# Reading an antibody interface on a Streptomyces monooxygenase

The surface this antibody Fv covers on a Streptomyces antibiotic biosynthesis monooxygenase combines helices, a loop and a neighbouring strand. It offers hydrophobic side chains, polar and acidic groups, and exposed backbone.

Target sequence: MPVVVATVRTKPGRREDVLAAFRRHTPAVHAEPGCLLYAVHSGEDRVTVIENWADQASLDAHSAGPALEAIGAEIAEALAAPVDVAVLQPVPAGEPGKDRLPQT

Starting binder: VH: QVQLVQSGAEVKKPGASVKVSCKASGYTHDGYYINWVRQAPGQGLEWMGEILIFSHAAYYDEKFQGRVTMTRDTSISTAYMELSRLRSDDTAVYYCARKELWYPIGTEYWGQGTTVTVSS VL: DIQMTQSPSFLSASVGDRVTITCRASQSISDYLAWYQQKPEKAPKRLIYKASSLDSGVPSRFSGSGSGTEFTLTISSLQPEDFATYYCQQALLKSRTFGQGTKLEIK

The predicted pose of the binder on its target:
Amino acid sequence: MPVVVATVRTKPGRREDVLAAFRRHTPAVHAEPGCLLYAVHSGEDRVTVIENWADQASLDAHSAGPALEAIGAEIAEALAAPVDVAVLQPVPAGEPGKDRLPQT
Amino acid sequence: QVQLVQSGAEVKKPGASVKVSCKASGYTHDGYYINWVRQAPGQGLEWMGEILIFSHAAYYDEKFQGRVTMTRDTSISTAYMELSRLRSDDTAVYYCARKELWYPIGTEYWGQGTTVTVSS
Amino acid sequence: DIQMTQSPSFLSASVGDRVTITCRASQSISDYLAWYQQKPEKAPKRLIYKASSLDSGVPSRFSGSGSGTEFTLTISSLQPEDFATYYCQQALLKSRTFGQGTKLEIK
């Protein structure tokens, strides 16, 4: 179940535009098969998305899908840097339920 | 500074396969595409396909479907294009190009090209 | 797949001339079009993205226009270094097809 952490660094004054684009399209991402988590977070001049997908095939479909393409098109001019993307695997350890991303 | 360095020239016989590598150097991350484009002698540019580095997702042009495979190894920042059942009209220079995810302004990196010659 | 057709295929012009190269898509691609320049034995270089946006470091004598199915690359005053082959590429669909190219030569 791959985990993705994607960080979008925003130009000064453009963070809210980026957040609006994610708000607009997140419902479509949540409806994609195998989307277990797609959680948008804001920070200083950045927006970070924490994602969990049922399998690699679901992530691959998302990465080529229309919702992600639309987000990209809407935020491109607001980016201060290339998007930083890390694809991660969970490492189970310790207390069950504390070693995995929440499912809501 | 990102640079793309491709593997060396190849001479192949018809029916063989070729695998071209494209290694990124400099600071890199997984949020990019590698495109593969070829150019036969005296001809135009022909897009072959692209691979999203963070996801294994590859998309191939219809002309190459069934003969081309694009892969990557992020541990060594290298993408690969493999073309099978080679014909003489596959003789071309093969380029890789890196495009950043959602960041069209200012940066599109190209490899130096790899000459593949298919002759009997 | 979307077919991209350039015209003319070959253009002869002089330094200082204004030239126009046209690209037509077989179906609407909105403004998802890029223009590339390629000099002999070199990799292509992107000049324009999203039909009209100049890439970083590209001289202002280059301009792009159009949307839908018809697109134009214009060079307002040719310089010696502009003699090259020019390609359009659609960027709407995953299959990123190129036009057949326009070779621009010195008259």

Binder residues carry H: for the heavy chain or L: for the light chain, and target residues have no prefix. Numbering is sequential along each chain. All structures and shifts in binding are computed, with no measurement to confirm them. Each mutant is built on and compared with the baseline, the best design so far.

## Mutant 1

H:E100, in CDR-H3, rests against P82 in the target's loop. Does H:E100Y strengthen or weaken the complex?

Result: It weakens the predicted complex, and the baseline stays. No reliable binding arrangement emerges, so contacts cannot explain why tyrosine fares poorly in this background.

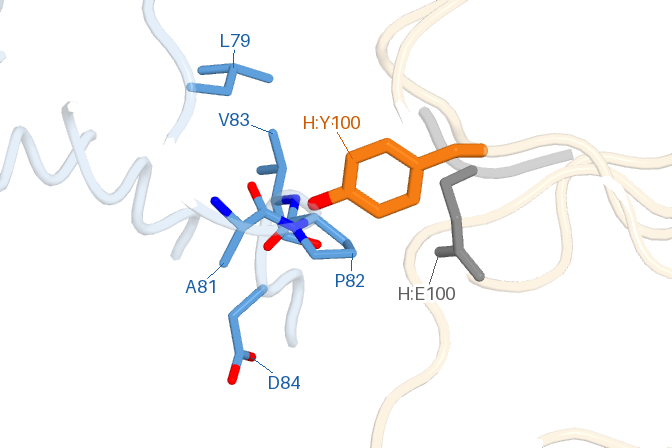
H:E100Y is overlaid on the baseline pose near P82 and V83, with the old side chain gray, the new one orange and target residues blue. In every panel, a dashed line is a polar contact in that particular model; the description keeps to bonds found in a majority of the models.

## Mutant 2

H:G31 grazes V83 and V85, while H:H56 lies against Q56 and D60. Would you keep or drop a mutant with H:G31F and H:H56K?

Result: Drop it; predicted binding suffers. Its placement is uncertain. Phenylalanine may crowd the strand, or lysine may fit less well than histidine despite the nearby acid.

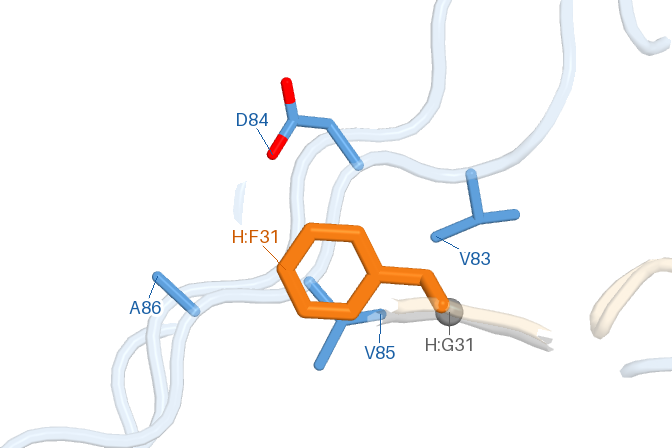
H:G31F is overlaid on the baseline pose beside V83 through A86.

## Mutant 3

H:L101, in CDR-H3, only brushes V83 and V85. How should H:L101H rank against the baseline?

Result: Below it in predicted binding. There is no dependable pose to inspect, but a polar ring plausibly suits these two valines less well than leucine does.

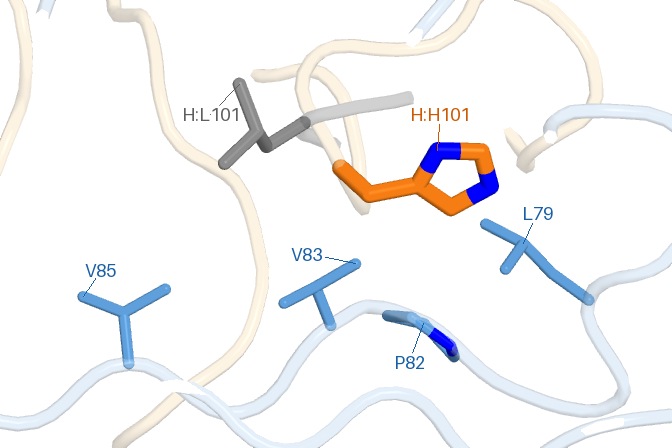
H:L101H is overlaid on the baseline pose near L79, P82, V83 and V85.

## Mutant 4

H:D30, in CDR-H1, makes only glancing contact with V85, A86 and V87. Does H:D30L sacrifice binding strength?

Result: No, predicted strength improves, and this becomes the baseline. H:L30 nestles against V85 and V87, and its backbone hydrogen-bonds to that of V85. H:F54 also gains contact with L59. Leucine probably lets the loop settle onto a hydrophobic strand where a charged aspartate is costly to bury.

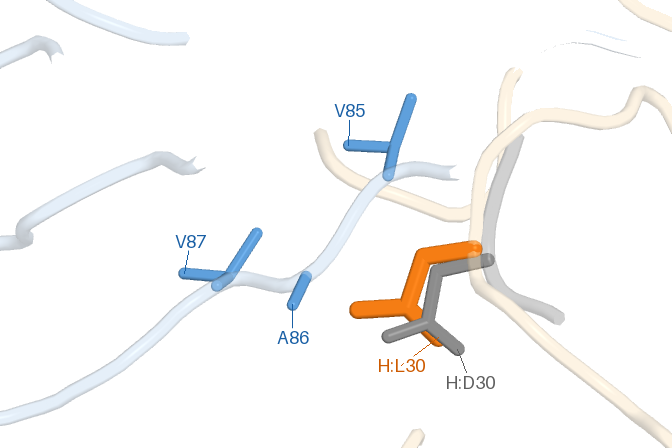
H:D30L is shown with V85, A86 and V87.

## Mutant 5

H:L30 holds the strand at V85 and V87, H:G31 skims it, and H:W102 sits among L68, G72, I75 and V83. What is the likely effect of H:L30I, H:G31L and H:W102P?

Result: Likely a large loss in predicted binding, with no credible pose. Proline removes a broad ring and constrains the backbone, making it a natural suspect, though either CDR-H1 change could contribute.

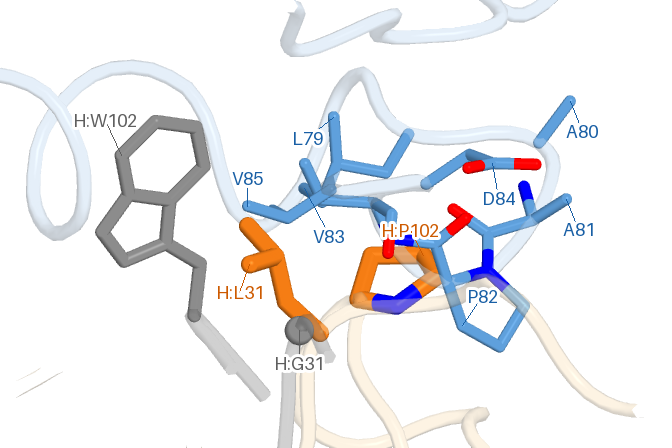
H:W102P and H:G31L are overlaid on the baseline pose along L79 through V85.

## Mutant 6

H:H29 touches D84 and hydrogen-bonds to the V83 backbone. H:H56 touches Q56 and hydrogen-bonds to D60, while H:E100 meets P82. Would H:H29S, H:H56G and H:E100D help or hurt the interaction?

Result: Hurt, by prediction. H:S29 now touches E69, H:G56 and H:D100 make no lasting contact, and H:S55 stops packing against D60. The smaller residues seem unable to reach the old partners, though their separate costs are unknown.

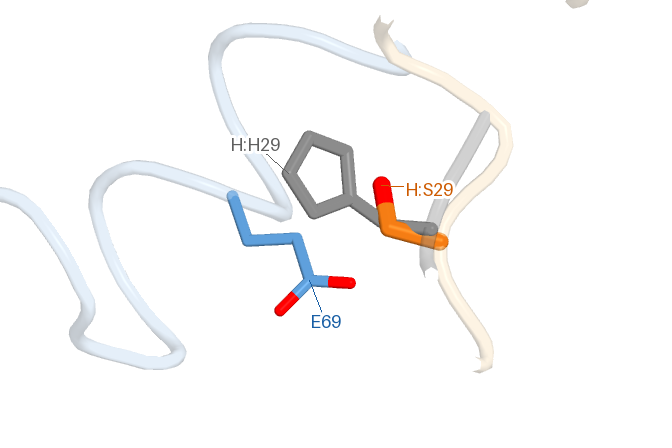
H:H29S is shown near E69, with the earlier binder overlaid on the new pose.

## Mutant 7

H:E100 still meets P82, while H:E108, also in CDR-H3, has no stable target contact. Does pairing H:E100Y with H:E108A strengthen or weaken the complex?

Result: It strengthens the modelled complex, and both changes join the baseline. H:Y100 lies against P82, and H:A108 stays off the target. Aromatic rings often suit proline, yet H:E100Y alone loses in mutant 1. Its value may depend on H:L30 or H:A108, or the gain may come from removing the charge at H:E108.

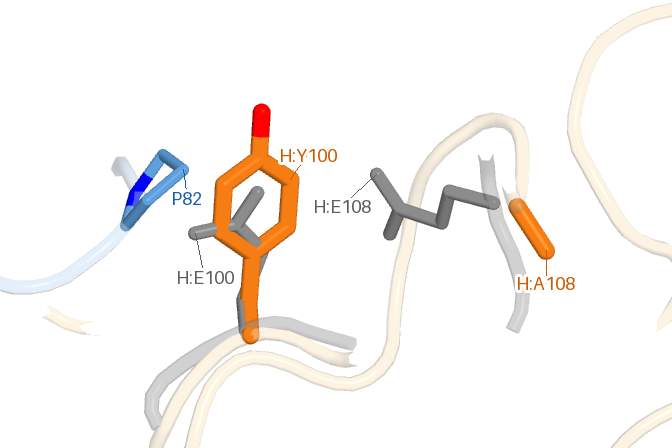
H:E100Y and H:E108A are shown with P82.

## Mutant 8

H:H56 engages Q56 and D60, H:A57 skirts D60, S63 and A64, and H:Y103 covers the loop from L79 to P82. Would you keep or drop a mutant with H:H56S, H:A57R and H:Y103S?

Result: Drop it; predicted binding suffers badly. No trustworthy arrangement is found. The serines probably give up packing at two separate patches, and arginine may crowd the helix.

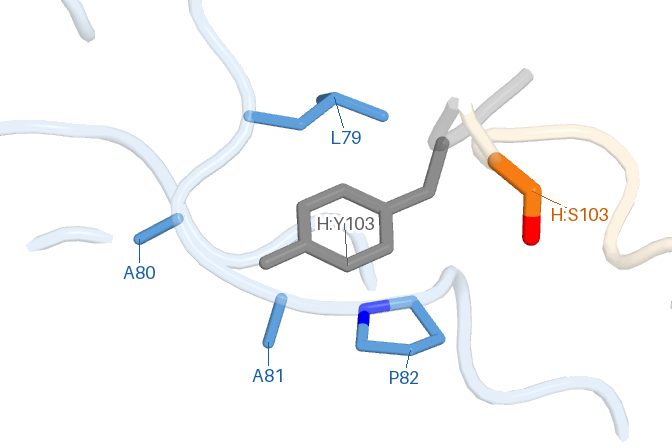
H:Y103S is overlaid on the baseline pose beside L79 through P82.

## Mutant 9

H:H29 touches D84, H:A57 lies at the fringe of D60, S63 and A64, and H:Y100 meets P82. Where should a mutant with H:H29S, H:A57S and H:Y100E rank?

Result: Far below the baseline in predicted binding, and without a settled pose. Losing two rings and restoring an acid near D84 could be responsible, but no change is isolated.

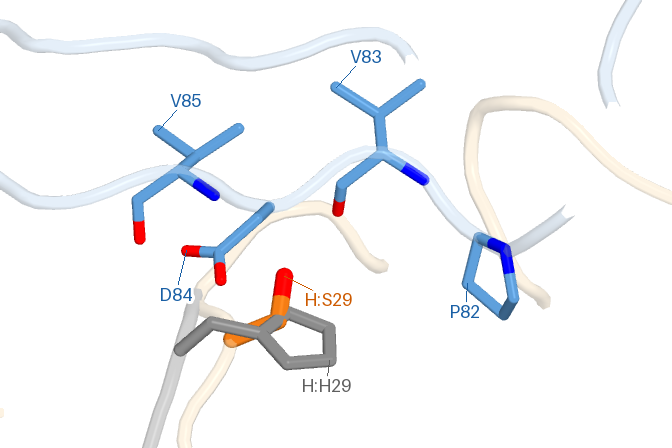
H:H29S is overlaid on the baseline pose beside P82 through V85.

## Mutant 10

H:K99, in CDR-H3, has no persistent contact with the target. Does H:K99S sacrifice binding strength?

Result: Yes, predicted strength is sacrificed. H:S99 also stays clear, while H:W102 gains V8 and F22, and H:L52 loses S63. The effect is presumably indirect, perhaps through loop shape. Added contacts in one place do not guarantee a better design.

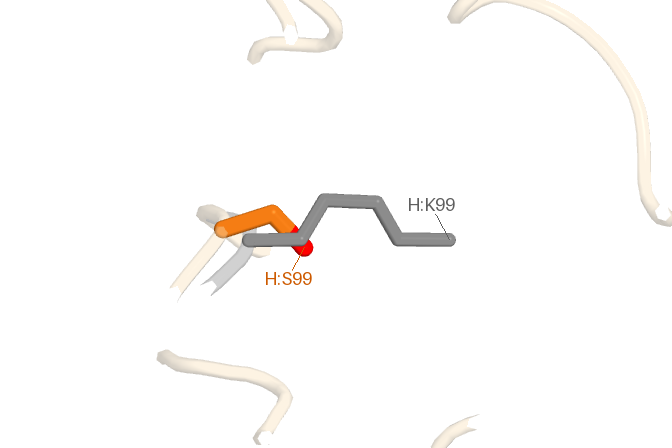
H:K99S is shown with no target residue close enough to draw.

## Mutant 11

H:L30 grips V85 and V87, H:G31 grazes V83 and V85, and H:F54 spans L59, S63 and V85. What is the likely effect of H:L30I, H:G31P and H:F54T?

Result: Likely a steep fall in computed binding, with placement left unresolved. Isoleucine and proline may disturb the backbone pairing with V85, while threonine is probably too short to bridge helix and strand.

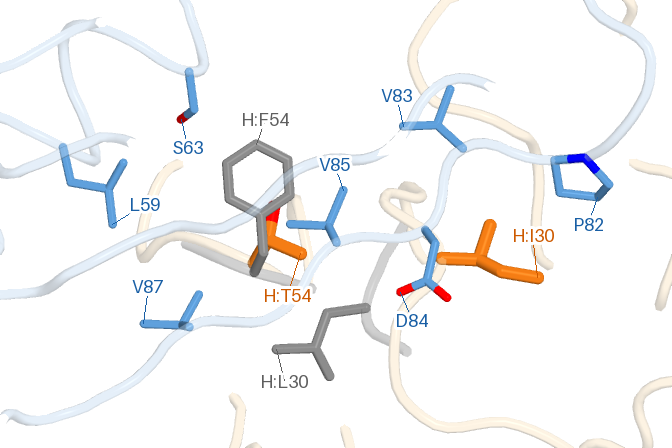
H:F54T and H:L30I are overlaid on the baseline pose near L59, S63, V85 and V87.

## Mutant 12

H:S55 touches D60 and hydrogen-bonds to S63, while H:W102 contacts L68, G72, I75 and V83. Would H:S55R and H:W102Y help or hurt?

Result: Hurt greatly, the prediction says, and no convincing pose remains. Arginine may be too bulky for serine's place, and the smaller tyrosine may cover the hydrophobic patch poorly.

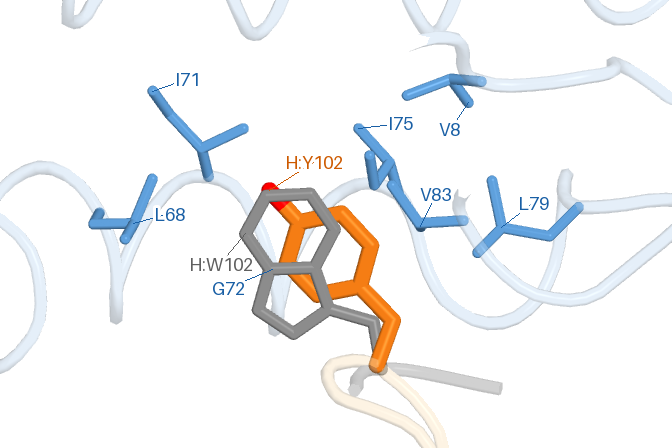
H:W102Y is overlaid on the baseline pose among L68, I71, G72, I75 and V83.

## Mutant 13

H:Y27 in CDR-H1, H:K99 in CDR-H3 and L:A91 in CDR-L3 all lack stable target contacts. Do H:Y27L, H:K99S and L:A91Y together strengthen or weaken the complex?

Result: They strengthen the predicted complex, and all three enter the baseline. None makes lasting contact itself. H:W102 gains F22 and I71, H:L52 loses S63, and L:D31 approaches the similarly charged E77.

Since H:K99S alone loses on this same baseline, one or both companions make the difference, possibly by repositioning the loops. The F22 contact appears in both mutants, so it cannot be the whole explanation.

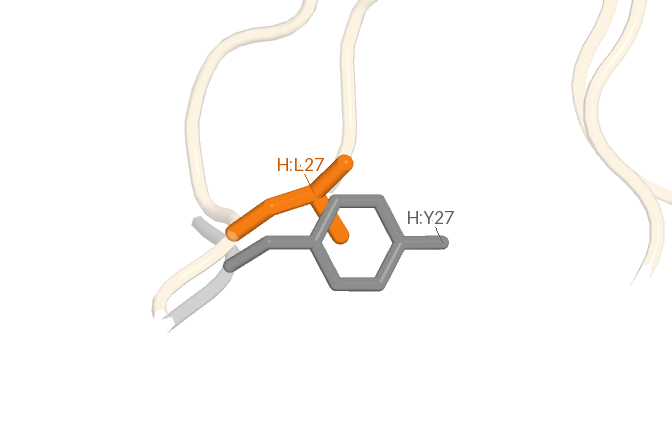
H:Y27L is shown with no target residue close enough to draw.

## Mutant 14

H:Y103 lies along L79 through P82, and L:Y32, in CDR-L1, hydrogen-bonds to E77. Would you keep or drop a mutant with H:Y103W and L:Y32K?

Result: Drop it; modelled binding suffers. H:W103 reaches the same four residues, L:K32 finds no steady partner, and L:D31 is no longer near E77. The lost hydrogen bond may outweigh any relief from repulsion, while the larger ring adds no new partners.

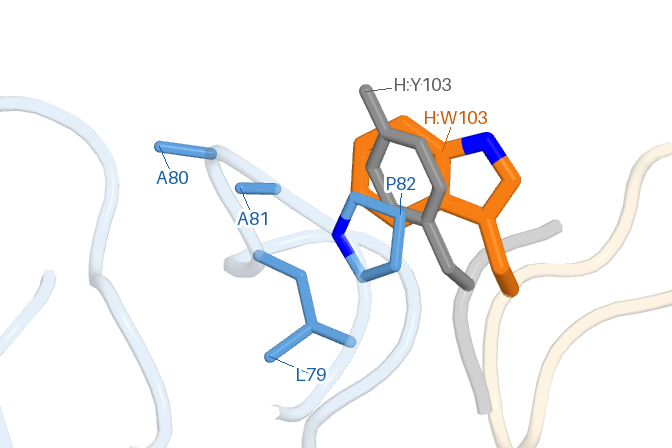
H:Y103W is shown with L79, A80, A81 and P82.

## Mutant 15

H:G31 brushes V83 and V85, H:W102 contacts F22, L68, I71, G72, I75 and V83, and L:K50 forms a salt bridge with E77. How should a mutant with H:G31F, H:W102V and L:K50F rank?

Result: Far below the baseline in predicted binding, with no reliable pose. Crowding at the strand, an underfilled hydrophobic patch and a missing salt bridge are all plausible causes.

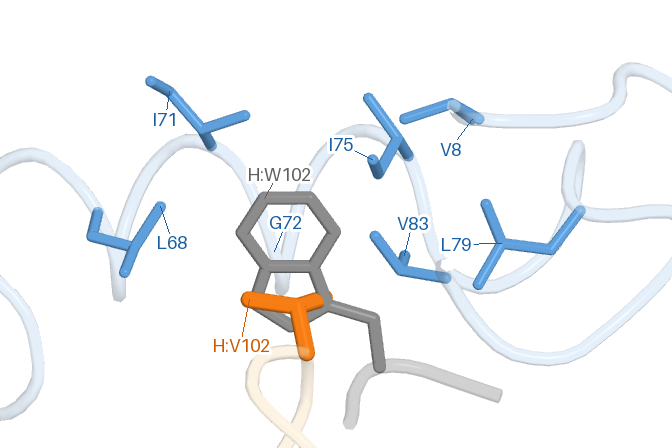
H:W102V is shown among L68, I71, G72, I75 and V83.

## What the target asks of a binder

The best design is mutant 13, carrying H:Y27L, H:D30L, H:K99S, H:E100Y, H:E108A and L:A91Y. Its predicted binding is far better than that of the starting design, and its interface is modelled with confidence.

Final binder: VH: QVQLVQSGAEVKKPGASVKVSCKASGLTHLGYYINWVRQAPGQGLEWMGEILIFSHAAYYDEKFQGRVTMTRDTSISTAYMELSRLRSDDTAVYYCARSYLWYPIGTAYWGQGTTVTVSS VL: DIQMTQSPSFLSASVGDRVTITCRASQSISDYLAWYQQKPEKAPKRLIYKASSLDSGVPSRFSGSGSGTEFTLTISSLQPEDFATYYCQQYLLKSRTFGQGTKLEIK

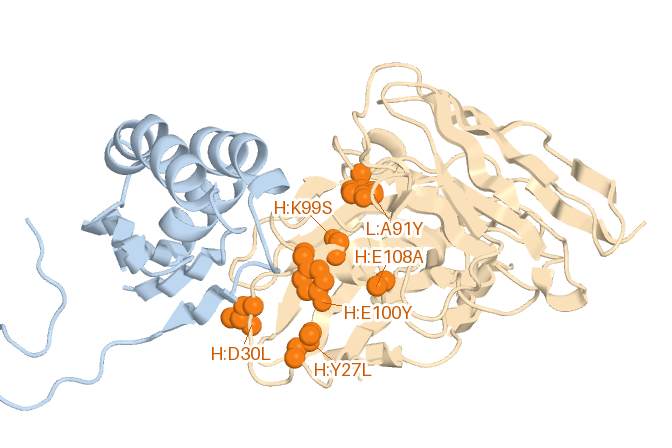
The final complex shows the target in pale blue, the binder in pale orange and side chains that differ from the start as orange spheres.

Along the strand, the predictions favor a hydrophobic residue at H:30, where leucine touches V87 and pairs its backbone with V85. This is the only gain traced to a single change. H:H29 sits alongside, against D84.

They also favor aromatic coverage: H:W102 in the hydrophobic patch around L68 and I75, H:Y103 along the loop, H:F54 between helix and strand, and, in this background, H:Y100 on P82. Polar partners complete the interface, with H:S55 bonding to S63, H:H56 to D60, and L:Y32 and L:K50 to E77. These preferences rest on modelled contacts and combined changes, so each is less certain.

The predictions disfavor histidine at H:101, as well as combinations that replace the glycine at H:31, shrink the contacting rings or remove E77's partners. Residues outside the interface matter too, and are best judged together, because a change that loses alone can belong to a better combination.